The target was a putative pre-16S rRNA nuclease from Acidobacteriota.

Target sequence: MSSTVDLASGGRVLALDLGKRRIGIAISDALRMTAQGLDTLVRTNIRSDILALEEIIHNRDVSLVLIGNPLHMSGHEGAGSAFARDFAERLSQHTGVAVRLWDERLTTVEAQRVLRQSGASIEKRARAVDKLSAVILLESYLDSLAGSDGEMPADAVF

Starting binder sequence: SRKRLLLEAIKLIVEYSESVAFSMKGRIAYVLGGKPKRLEKIFDKLYDAESDEEYDAARKELLEFLDEKIAQ

Here is the predicted structure of the unmutated complex.
Amino acid sequence: MSSTVDLASGGRVLALDLGKRRIGIAISDALRMTAQGLDTLVRTNIRSDILALEEIIHNRDVSLVLIGNPLHMSGHEGAGSAFARDFAERLSQHTGVAVRLWDERLTTVEAQRVLRQSGASIEKRARAVDKLSAVILLESYLDSLAGSDGEMPADAVF
Amino acid sequence: SRKRLLLEAIKLIVEYSESVAFSMKGRIAYVLGGKPKRLEKIFDKLYDAESDEEYDAARKELLEFLDEKIAQ
Repeated sequence: MSSTVDLASGGRVLALDLGKRRIGIAISDALRMTAQGLDTLVRTNIRSDILALEEIIHNRDVSLVLIGNPLHMSGHEGAGSAFARDFAERLSQHTGVAVRLWDERLTTVEAQRVLRQSGASIEKRARAVDKLSAVILLESYLDSLAGSDGEMPADAVF
Repeated sequence: SRKRLLLEAIKLIVEYSESVAFSMKGRIAYVLGGKPKRLEKIFDKLYDAESDEEYDAARKELLEFLDEKIAQ
């Protein structure tokens, strides 16, 4: 089921890293090979957030959305996990685009890239870090597509 | 070490991001090999915060937690 949804479209992948105040955003190229950070979305309320994301989804020809999954390993959900699932469901219903919760792993290569930001000014560090967080989420997914031995992880699709 | 490198990167993200992503709990739990109750409580505080002061206090708790784990 989940791999059929991923393969059924040739559009871009949009990754969302949900936070209390902001949503980190990254987008792939049309061939789903590279990830690029976009400006963060300042949250206001879920309805307005979804409308803003719908505009990006439409204008950038997005056909799959990933949302970073706050739940790791087990099935017990906290408040943040319930919010992420509700957000995913509403976004999918509103846009008609498949939405997946994605459980990523930070690698040492990605950690080193993050640590290289420590030399920038405070303001540049903040912007770079927010973008990089969403990029890492999307790259984790894109890397899973490249792995010949990797099965797609079981995860929620909406 | 690999664990320390990953935790230091996570700390930088937590310290300088405008808003800690909810998925960060999972990133930390993966590196630690489990979800300590203290980590869960900190993220509940981040999610439930009703003011900038409450949010920033919870972020400080998370940074202290990460520093303790880095020192181990």

All structures and outcomes described here were predicted by a model, and none was measured in an experiment.

## Design 1: F22P

The change F22P, in the binder's second helix, sent computed binding far down. F22 had made a backbone hydrogen bond with the target's L18 and rested against target residues L18, G19, K20, P70 and F83. With proline, the model could not place the binder with confidence. Proline lacks both the aromatic ring and a backbone amide hydrogen, so it may have disrupted packing and hydrogen bonding together. The starting design remained the current lead.

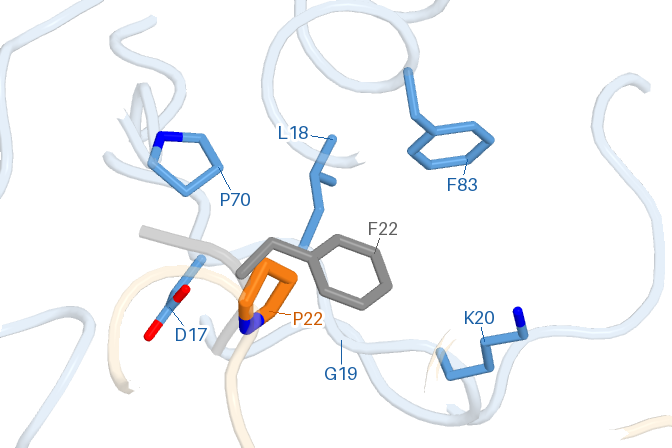
F22P (old side chain gray, new one orange) is shown with target residues L18, G19, K20, P70 and F83 (blue). Dashes in these pictures mark polar contacts in a single prediction; the description keeps to bonds found in a majority of the models.

## Design 2: E8G

With E8G, in the binder's first helix, computed binding stayed about level. E8 had leaned on the target's L115, which glycine only grazed. That side-chain contact apparently contributed little, and the change was not kept.

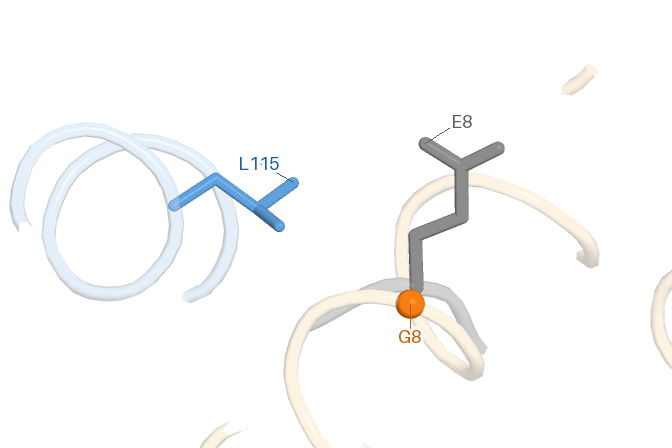
E8G is shown beside the target's L115.

## Design 3: Y47E

Computed binding went down with Y47E, in the binder's third helix. The tyrosine had covered the target's A79, G80 and F83. Glutamate kept the backbone hydrogen bond to target K20 and the contact with A79, and added a hydrogen bond to the backbone of G80, but it no longer reached F83. Several contacts elsewhere also lapsed, including the salt bridge from binder D56 to target R21. A charged group seemed a poor substitute for a ring on this nonpolar patch, and Y47 stayed.

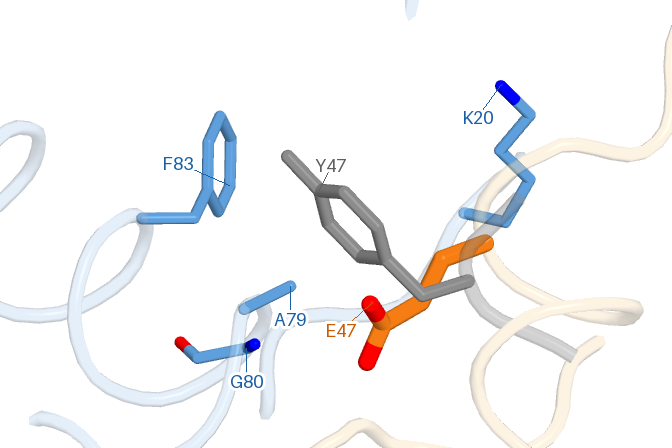
Y47E is shown with target residues K20, A79, G80 and F83.

## Design 4: F22M

Changing the binder's F22 to methionine, F22M, took computed binding down. M22 preserved the backbone hydrogen bond with target L18 and touched L18, G80 and F83, but lost G19, K20 and P70. Hydrophobicity alone was evidently not enough, and a broad, flat ring probably filled the site better than a flexible chain. F22 was retained.

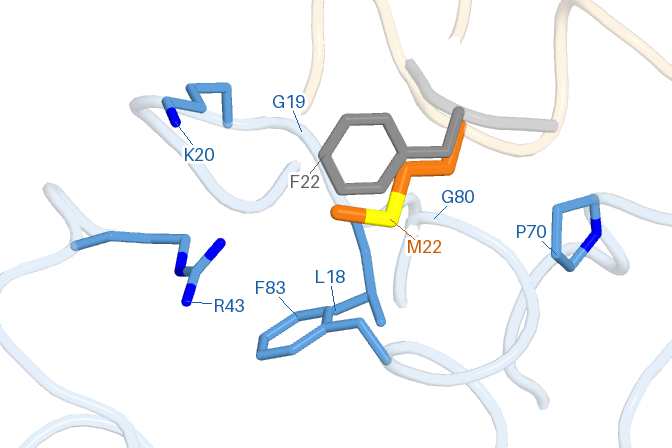
F22M is shown among target residues L18, G19, K20, P70, G80 and F83.

## Design 5: L12F

Computed binding went up with L12F, in the binder's first helix. Leucine had touched only the target's V114, whereas phenylalanine also reached L115, Q117, S118, R125 and V129. The larger nonpolar surface probably outweighed the loss of binder L5's contact with target L115 and of binder D56's salt bridge with target R21. This design became the current lead.

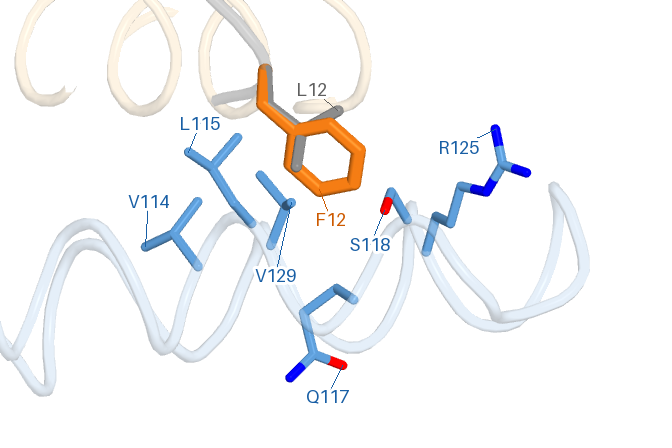
L12F is shown with target residues V114, L115, Q117, S118, R125 and V129.

## Design 6: Y16N

Y16N, further along the binder's first helix, left computed binding much as it was. Tyrosine had hydrogen-bonded to the target's R125 and lain against both R125 and V129, while asparagine touched only V129. The backbone hydrogen bond from binder E18 to target D130 also disappeared. Neither hydrogen bond appeared essential here, and the current lead kept Y16.

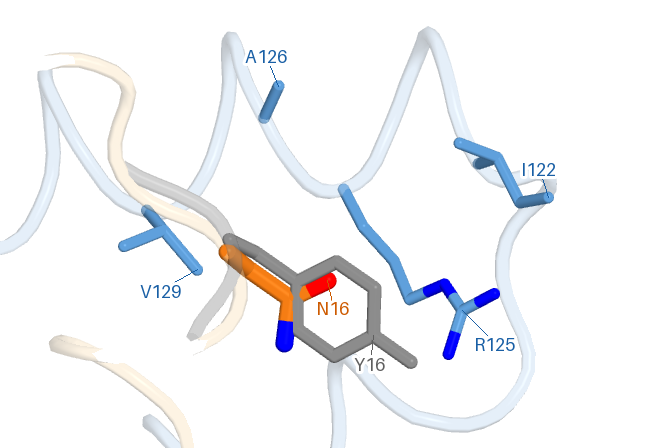
Y16N is shown near target residues I122, R125, A126 and V129.

## Design 7: F12R

When the binder took the change F12R, computed binding went down. Of the target residues that the ring had covered, arginine reached only S118, and binder E18 lost its backbone hydrogen bond to target D130. A flexible, positive side chain was probably ill suited to the nonpolar V114, L115 and V129, especially with the target's R125 nearby. F12 stayed.

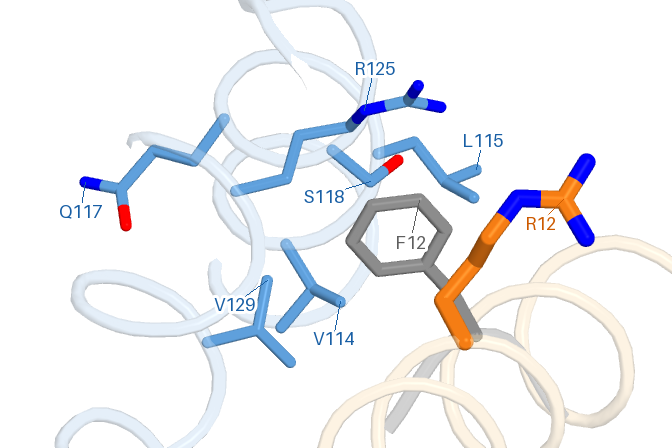
F12R is shown with target residues V114, L115, Q117, S118, R125 and V129.

## Design 8: I13K

Computed binding went down sharply with I13K, in the binder's first helix. Lysine still touched the target's V114 and V129, as isoleucine had, and even added a hydrogen bond to S133. Elsewhere, binder Y16 left target V129 and binder A21 left target D17, while binder Y30 met target M73. These shifts hardly explained so large a drop. A plausible cause was the cost of stripping water from a charged group between hydrophobic surfaces. The change was discarded.

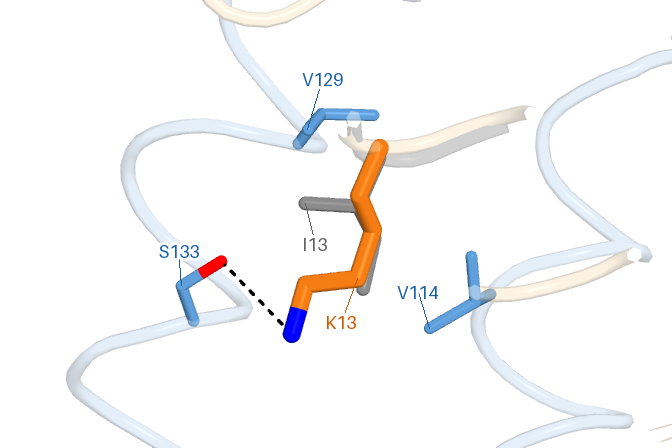
I13K is shown with target residues V114, V129 and S133.

## Design 9: L6H

L6H, early in the binder's first helix, brought computed binding down. Leucine had nestled against the target's L106, T107 and T108. Histidine gained A111 and hydrogen bonds to T108, but gave up L106. Binder R2 and L5 also came away from T108, although L5 regained target L115. The new polar bonds apparently did not repay the lost packing, and L6 remained.

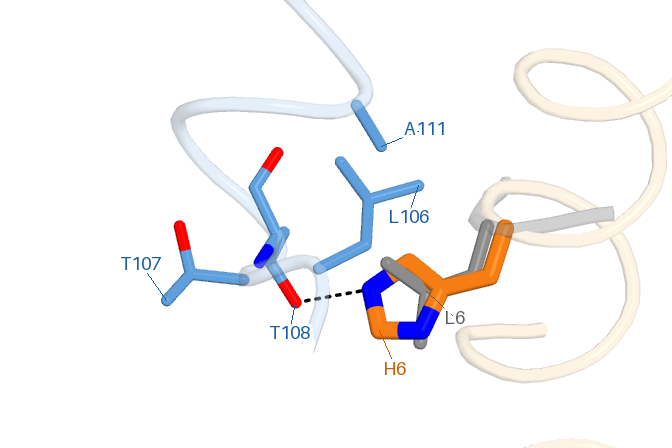
L6H is shown with target residues L106, T107, T108 and A111.

## Design 10: E40R

The charge reversal E40R, in the binder's third helix, made no real difference to computed binding. Neither side chain held a lasting contact with the target, which probably explained why the sign of the charge mattered so little. The current lead was unchanged.

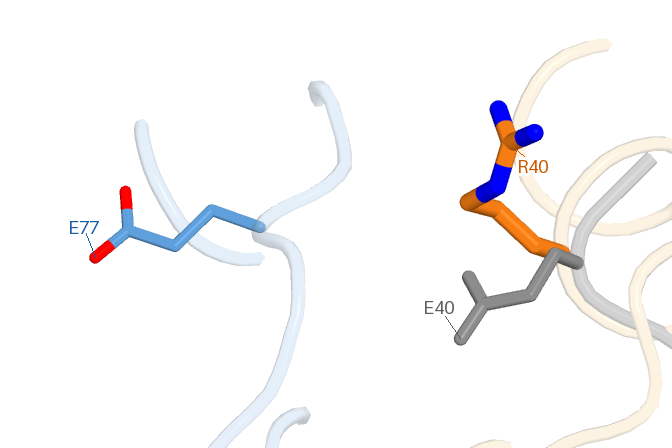
E40R is shown with the target's E77.

## Design 11: F12Y and R59F

Together, F12Y in the binder's first helix and R59F in its fourth drove computed binding far down. Y12 kept most of the phenylalanine's contacts, losing target L115 but adding a hydrogen bond to the backbone of Q117. R59 had sat near the like charge of target R21, whereas F59 made no stable contact. Binder E18 lost its backbone hydrogen bond to target D130, while binder Y30 and K35 picked up target M73 and H72, respectively. The contacts did not account for the size of the fall, and neither change could be blamed alone. Both were dropped.

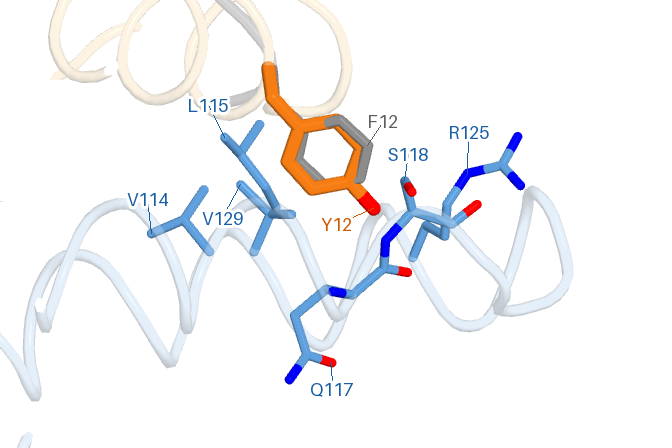
F12Y is shown with target residues V114, L115, Q117, S118, R125 and V129.

## Design 12: L6E and Y16F

Computed binding went down when L6E and Y16F were combined in the binder's first helix. E6 hydrogen-bonded to the target's T108 but lost leucine's packing against L106, T107 and T108. F16 kept target V129 and let go of R125. Since Y16N had lost R125 harmlessly and L6H had fared poorly, position 6 was the likelier cause, though this design could not separate the two. Neither change was kept.

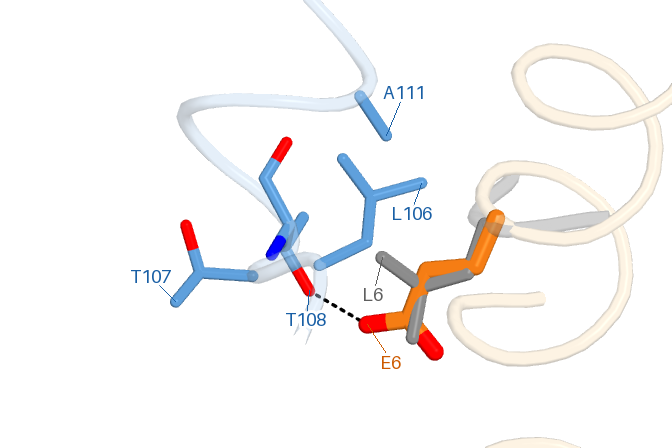
L6E is shown with target residues L106, T107, T108 and A111.

## Design 13: S19D

With S19D, in the loop after the binder's first helix, computed binding went up. Serine had hydrogen-bonded to the backbone of target K20, R21 and R22 and touched R21 and R22. Aspartate preserved all of this, and added contact with G19 and a salt bridge to R21. A carboxylate probably suited this basic loop because it could both accept hydrogen bonds from backbone amides and offset the positive charge. The design became the current lead.

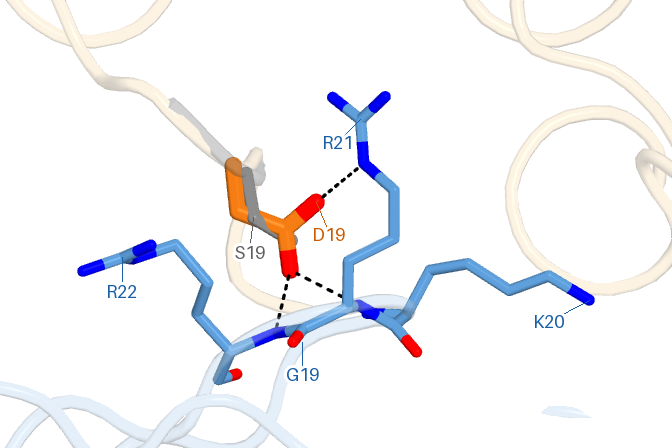
S19D is shown with target residues G19, K20, R21 and R22.

## Design 14: L6I and K35S

The pairing of L6I in the binder's first helix with K35S in a binder loop moved computed binding up. I6 met the same target residues as leucine: L106, T107 and T108. K35 had only brushed the target's L71, H72, S74 and H76, and serine was just as tenuous at S74 and G75. Elsewhere, binder R27 traded its contact with target L106 for hydrogen bonds to S133, and binder Y30 left target H72. The contacts offered no clear explanation, and neither change could take sole credit. Both were carried into the current lead.

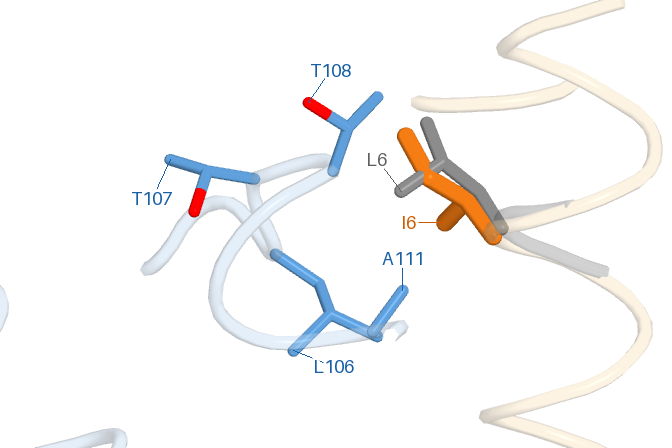
L6I is shown with target residues L106, T107, T108 and A111.

## Design 15: D19E and G26A

Computed binding held roughly steady with D19E in the binder's loop and G26A in its second helix. E19 retained the salt bridge to target R21 and the hydrogen bonds to the loop's backbone, while its packing shifted from R22 to K20. A26 touched the target's P70, L71 and H72 but lacked glycine's backbone hydrogen bond with P70. Binder Y30 regained target H72, while binder E18 and A21 lost contacts. Either both changes were tolerated or their effects canceled, and neither was adopted.

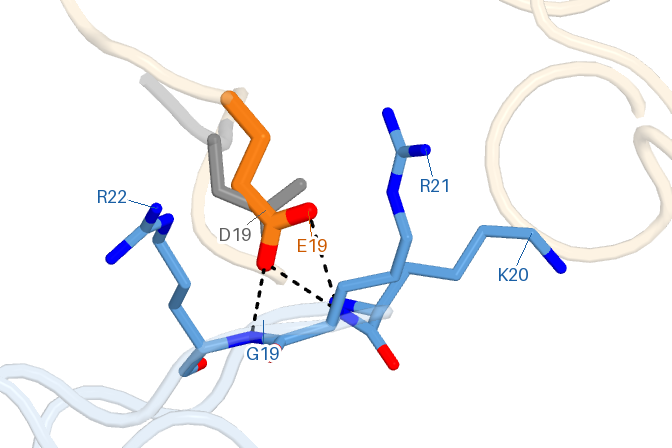
D19E is shown with target residues G19, K20, R21 and R22.

## Design 16: S17R

S17R, in the loop after the binder's first helix, pushed computed binding down. Serine had scarcely reached the target's V129 and D130. Arginine formed salt bridges with the target's D17 and D130, while neighboring binder E18 lost its contacts with D130. The bulky side chain may have unsettled the loop, or cost more to dehydrate than its salt bridges returned. S17 stayed.

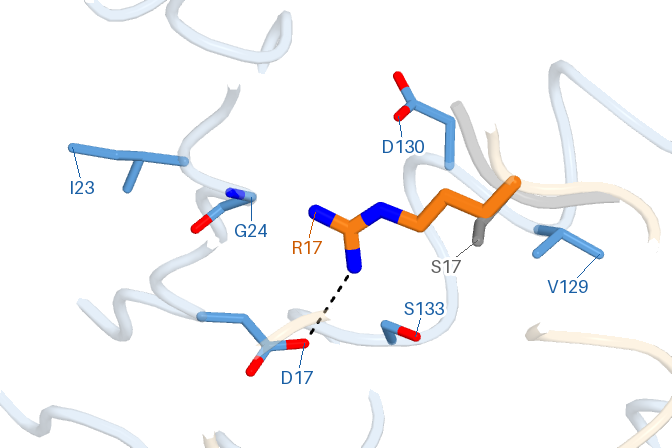
S17R is shown with target residues D17, V129, D130 and S133.

## What the predictions favored

The best design overall was design 14, which carried L6I, L12F, S19D and K35S. Its computed binding was far above that of the starting design, and its interface was predicted with confidence.

Final binder sequence: SRKRLILEAIKFIVEYSEDVAFSMKGRIAYVLGGSPKRLEKIFDKLYDAESDEEYDAARKELLEFLDEKIAQ

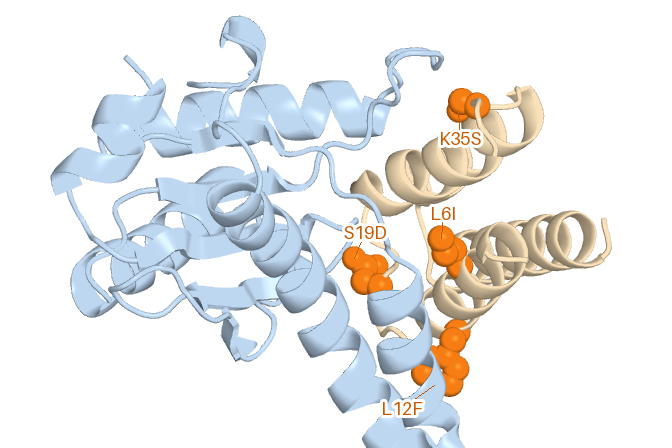
The whole final complex is shown with the target pale blue, the binder pale orange and the side chains that differ from the start as orange spheres.

Along the binder's first helix, the predictions favored nonpolar side chains: leucine or isoleucine at 6 against target L106 to T108, phenylalanine at 12 across target V114, L115 and V129, and isoleucine at 13 against the same valines. They also favored phenylalanine at binder position 22 and tyrosine at 47, both meeting target F83, and a carboxylate at 19 for the target's basic K20 to R22 loop. Binder S23 and R27 engaged target D17, and R27 also E104, but neither position was varied. Binder positions 8, 16 and 40 tolerated the single changes tried.

The predictions argued against proline or methionine at binder position 22, arginine at 17, histidine at 6, and charged side chains at 12, 13 or 47. New polar bonds tended not to raise computed binding when they displaced packing, and were most clearly rewarded where the existing contacts survived.